Editing a minibinder against an HK97-gp10 tail component

The target is the bacteriophage HK97-gp10 tail component from Eubacteriales, or possibly one domain of it.

Target sequence: MEFKSYKNDVLKAMKDCKKEFCEGVGTLVVAEAQGLTPVLTGNLKRSVTYEVMSDNAGVNVGVTNSAPYAVVIEKGLSGHKAQPFLEPGAMKSVSKVTNIAENIYRKLGGA

Starting binder, a 69-residue minibinder: MKDDELWFQLRFNKDKTLTILDMNTSEKKGKFSFGHKGFNELLKRYEKEGKISKEELKELAKEFAENPL

All structures and outcomes here were computed by modelling and comparing complexes, and none was measured.

The first step edited the binder with G38->R/L69->V. Predicted affinity came out even with the starting design, which remained the working design. At the binder's tail, V69 kept leucine's contacts with target K18, F21 and Y105. In the first helix, R38 reached target E102, Y105 and R106, but the like charge of R106 may have offset any gain.

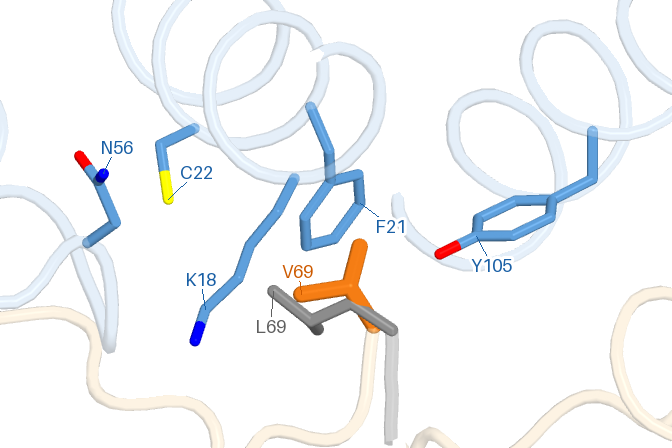
L69->V near target K18, F21 and Y105, with the old side chain gray, the new one orange and target residues blue. The close-ups each come from a single predicted structure, whose polar contacts are dashed; the text follows the consensus of the predictions, so the two can differ.

The next step, L6->I/W7->K/F12->P/F32->K, weakened the modelled interface and was dropped. The binder's first strand paired with a target strand, and W7 had covered target T49, N60, V61 and G62, whereas lysine touched only N60. Proline, lacking an amide hydrogen, lost F12's backbone hydrogen bond to target A57 and most of its packing. I6 shifted its contacts, and third-strand K32 lost target M91. Any of these could have contributed.

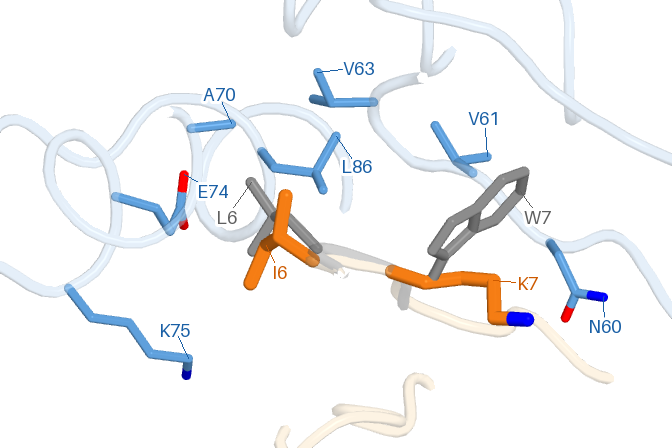
L6->I and W7->K near target N60, V61, V63, A70 and L86.

L6->I/L60->V was predicted to be equivalent to the working design and was not kept. I6 held the backbone hydrogen bond to target V63 and traded target F85 for K75. In the second helix, the shorter V60 kept target L11 but lost K7 and V10. This tolerance suggests L6->I was not the main trouble in the previous step.

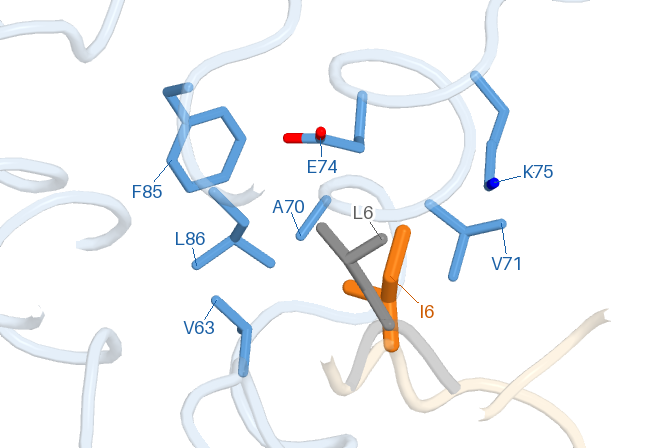
L6->I among target V63, A70, V71, E74, K75, F85 and L86.

With F34->A/F64->Y, computed affinity came out level, and nothing was carried forward. The binder's loop residue F34 had rested on target F21 and V97, while alanine only grazed T98. Second-helix Y64 still lay against target M14. The contacts do not explain why losing the ring at 34 cost so little.

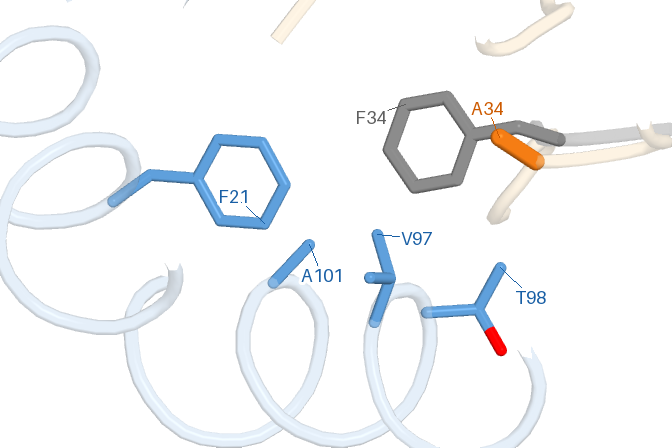
F34->A near target F21, V97, T98 and A101.

The model indicated that K29->R/F64->L left the interface intact, and the working design stood. On the third strand, arginine preserved lysine's salt bridge to target E87, as expected of another long cation. L64 nearly lost touch with target M14, suggesting that close packing there was dispensable.

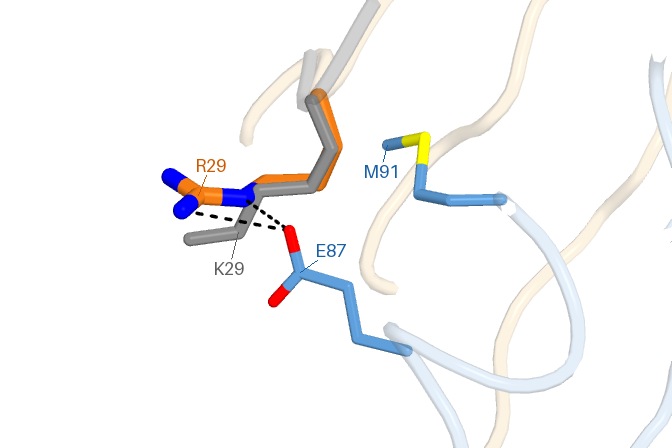
K29->R near target E87 and M91.

I20->D/F34->N/E56->I/L69->G was predicted to be far weaker and was discarded. The model could not place this binder reliably, so only the old contacts can be described. Second-strand I20 had packed against target A90 and M91, F34 and L69 had shared target F21, and second-helix E56 had hydrogen-bonded to target S5. Stripping several hydrophobic side chains at once, with a charge put in place of I20, is a plausible cause.

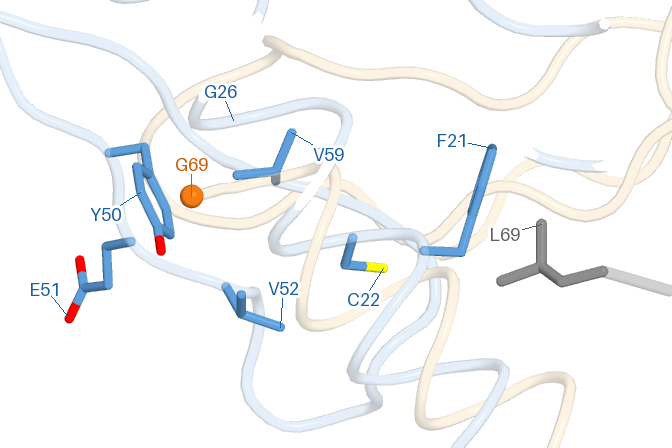
L69->G, with the variant laid onto the earlier design's pose, near target F21, C22 and V59.

Predicted affinity for D22->P/M23->A/G35->S/H36->K fell behind, and the edits were dropped. Second-strand D22 gave up its salt bridge to target K75, and the adjacent loop lost M23's contact with target N60. In a later loop, S35 only brushed the target, and K36 lost histidine's packing on target A101 and Y105. A flexible lysine may be a poor substitute for a flat ring there.

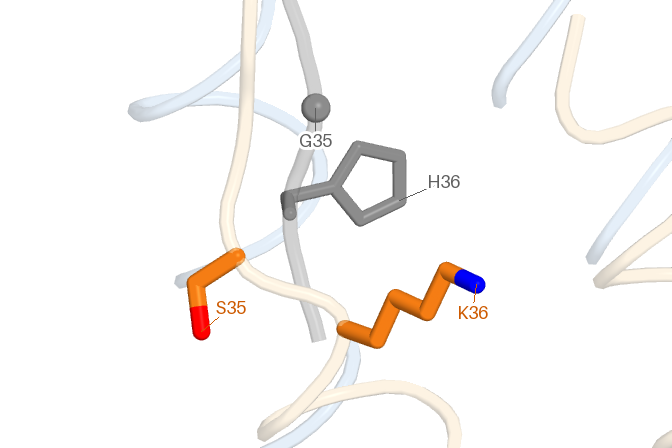
H36->K and G35->S, with the old binder laid onto the new pose and no target residue close enough to draw.

According to the model, Q9->N/L10->I/R11->E/L42->M preserved the interface, and the working design was unchanged. Along the first strand, N9 still hydrogen-bonded to target N60, and I10 kept the backbone bond to target V59. First-helix M42 added target Y105 to its contact with L108. E11 gave up the salt bridge to target D55, so that ion pair appeared nonessential.

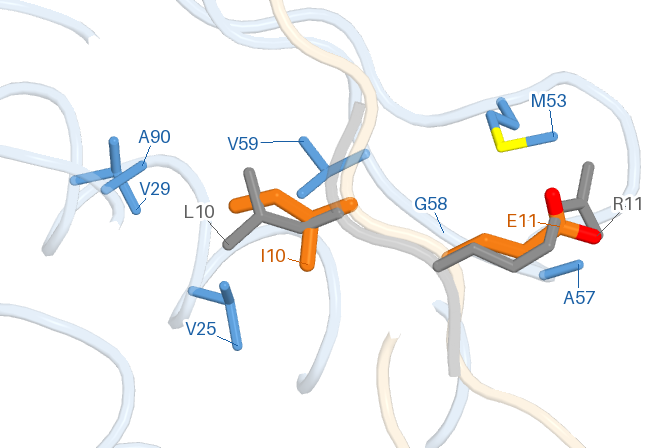
L10->I and R11->E near target V25, V29, M53 and V59.

F8->Y/Q9->A/L57->K/L69->I was predicted to bind more strongly and became the working design. Y8 kept phenylalanine's backbone bond to target V61 and its packing on L86 and E87, while its hydroxyl allowed a new hydrogen bond to E87. I69 added target A57 to the tail's contacts. A9 lost the hydrogen bond to target N60, and second-helix position 57 made no lasting contact before or after. The tyrosine is an appealing explanation, but no variant isolated it.

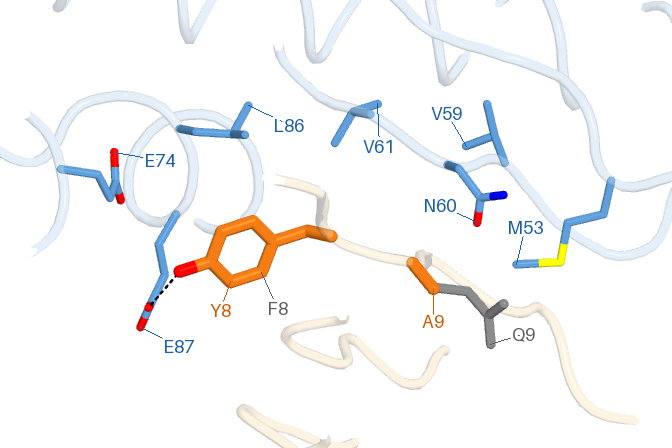
F8->Y and Q9->A near target M53, N60, V61, L86 and E87.

The computed affinity of E5->D/L10->G matched the new working design, which stayed in place. First-strand E5 had only skimmed target N65 and V71, and aspartate made no lasting contact. G10 lost leucine's packing on target V61 but kept the backbone bond to V59. With isoleucine also tolerated, position 10 seemed to contribute mainly through its backbone.

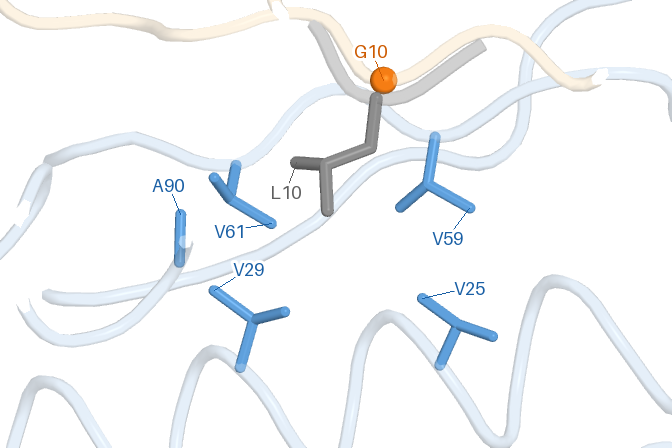
L10->G near target V25, V29, V59, V61 and A90.

R11->M/E63->D neither strengthened nor weakened the modelled interface and was set aside. Methionine lay against target M53, as arginine had, but could not pair with D55, again suggesting that the salt bridge was optional. In the second helix, the shorter D63 drew back from target M14.

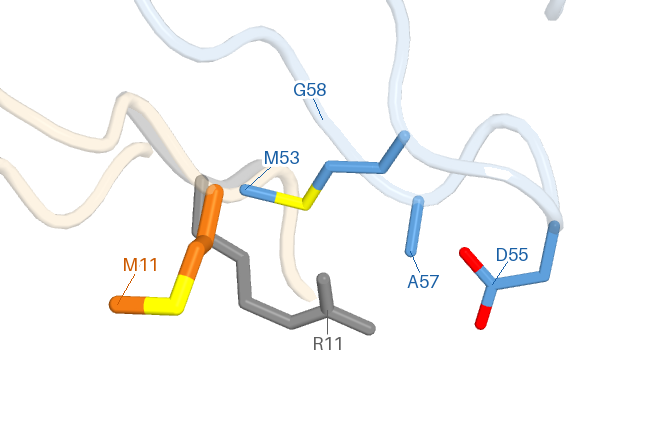
R11->M near target M53, D55, A57 and G58.

D4->G/F34->L/H36->P/S53->T gave weaker predicted binding and was not kept. L34 held target V97 but lost F21, and P36 lost the contacts with target A101, E102 and Y105. Loop positions 4 and 53 had little contact either way. Since even alanine had been tolerated at 34, losing H36 is the likelier cause.

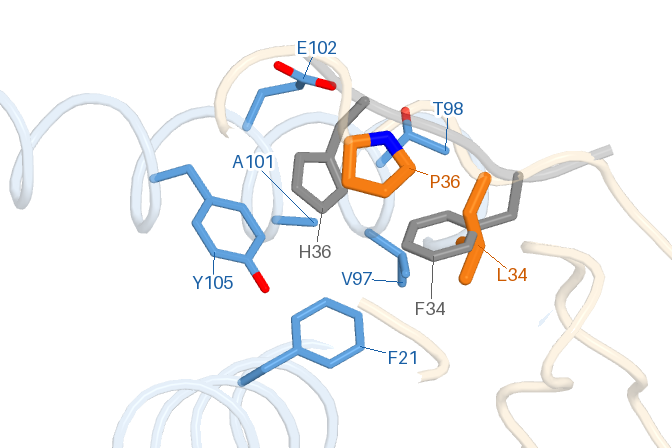
F34->L and H36->P near target F21, V97, A101, E102 and Y105.

For F12->P/K51->T, predicted affinity came out behind, leaving the working design as it was. F12 had nestled against target F21, V25, G58 and V97 and hydrogen-bonded to the backbone of A57. Proline lost the bond and only skirted the patch. T51, in the loop between the binder's helices, still touched target Y6 but lost its backbone bond to it. Both edits removed backbone pairing, so either could have mattered.

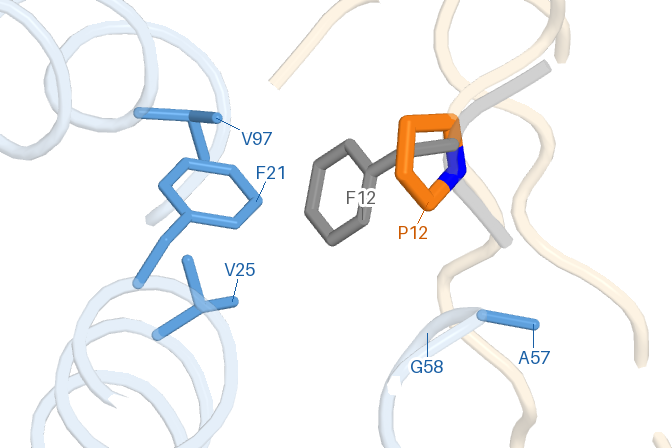
F12->P near target F21, V25, A57, G58 and V97.

In the model, L6->I/K29->H/K51->Q/F64->M loosened the interface, and it was dropped. I6 again exchanged target F85 for K75, while Q51 and M64 kept their predecessors' contacts. H29 replaced the salt bridge to target E87 with a hydrogen bond, and binder Y8 lost its own bond to E87. Weaker engagement of that glutamate may account for the decline.

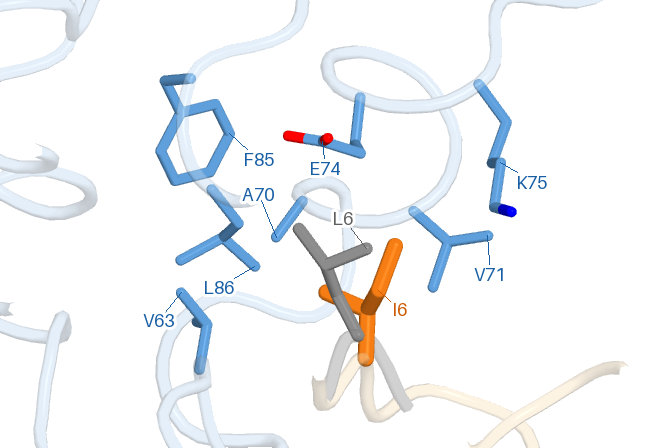
L6->I among target V63, A70, V71, E74, K75, F85 and L86.

M23->L/E63->D was computed to be on a par with the working design and was not adopted. L23 retreated from target N60, and D63 once more only grazed target L11 and M14. Neither original contact seemed to bear much weight.

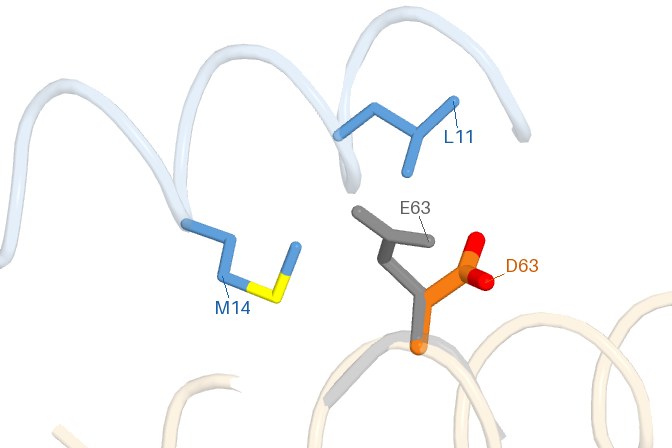
E63->D near target L11 and M14.

The predicted affinity of Y8->H/A9->L/E59->R/F64->V trailed the working design, which was retained. H8 kept the backbone bond and packing but lost the hydrogen bond to target E87. In the second helix, R59 broke glutamate's salt bridge to target K7, which a like charge would not suit, and V64 lost target Y105. L9 gained packing on target M53, G58 and V59, apparently too little to compensate.

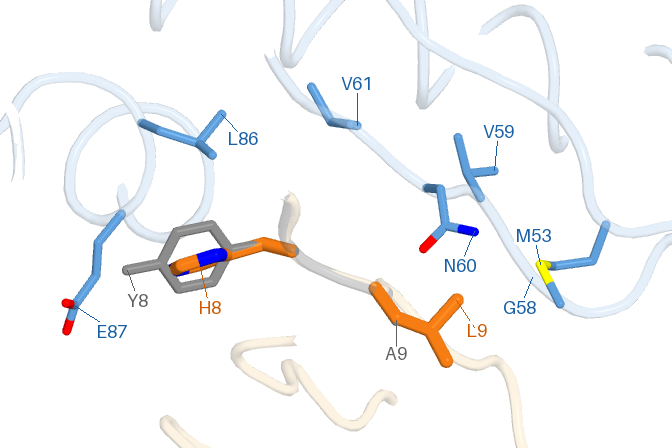
Y8->H and A9->L near target M53, V59, V61, L86 and E87.

The model found that H36->K/L42->N/E56->W/N67->D weakened the interface, so it was dropped. K36 again lost histidine's contacts, and W56 traded the hydrogen bond to target S5 for broader packing on Y6, K7 and V10. N42 hydrogen-bonded to the backbone of target Y105, and D67 in the tail formed a salt bridge with target K18. These gains did not rescue the variant, which fits an important role for H36 without proving it.

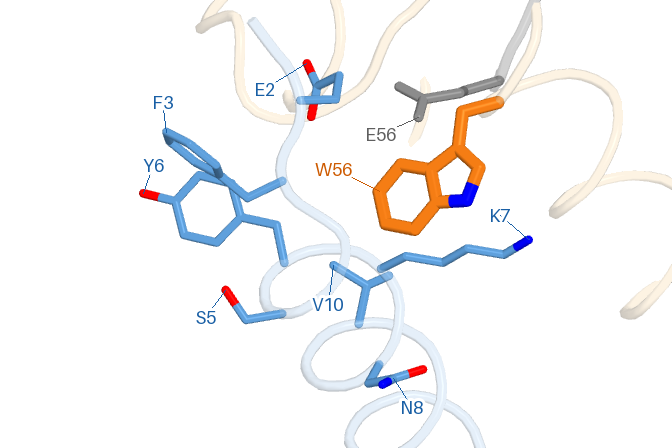
E56->W near target S5, Y6, K7 and V10.

D4->G/G35->R was predicted to bind more tightly and became the working design. G4, like aspartate, only brushed target V71, and R35 lost glycine's backbone bond to target T98. Neighbouring binder F34, however, gained packing on target T98 and A101. The loop may have settled more closely, since the edited residues' own contacts do not explain the gain.

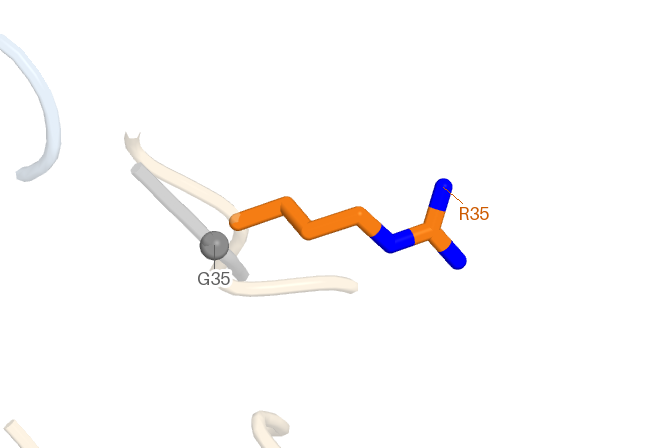
G35->R, with no target residue close enough to draw.

That design was the best overall, carrying D4->G/F8->Y/Q9->A/G35->R/L57->K/L69->I. It had a confidently modelled interface and far stronger predicted binding than the start.

Final binder: MKDGELWYALRFNKDKTLTILDMNTSEKKGKFSFRHKGFNELLKRYEKEGKISKEEKKELAKEFAENPI

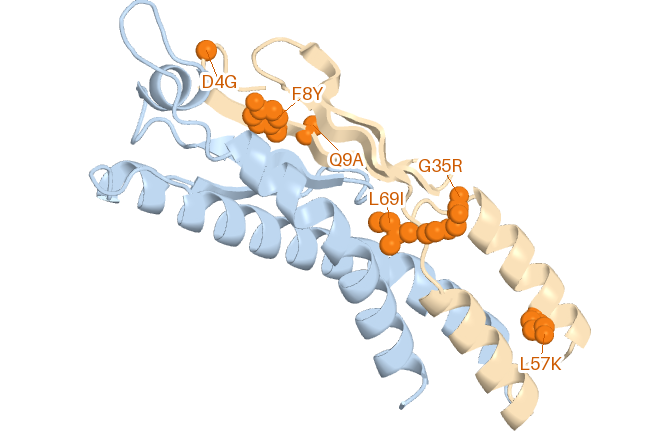
The whole final complex, with the target pale blue, the binder pale orange and side chains that differ from the start as orange spheres.

Against this target, the predictions favor a binder strand that pairs through its backbone with target A57, V59, V61 and V63. On that strand they favor an aliphatic residue at 6, tryptophan at 7, tyrosine at 8 and phenylalanine at 12 against target F21 and V25. Target E87 appears best served by Y8 together with lysine or arginine at binder position 29. Beyond the strand, the favored designs kept hydrophobic side chains at 20 and 32 against target M91, an aliphatic residue at 69 against F21, and histidine at 36 against A101 and Y105. They also kept K51, E56 and E59 along target S5 to K7, and D22 opposite target K75.

Binder positions 9, 10, 11 and 63 looked forgiving. The predictions argue against proline at 12, replacing H36, reversing the charge at 59, and stripping several hydrophobic contacts together. Because every step combined edits, these preferences remain inferences.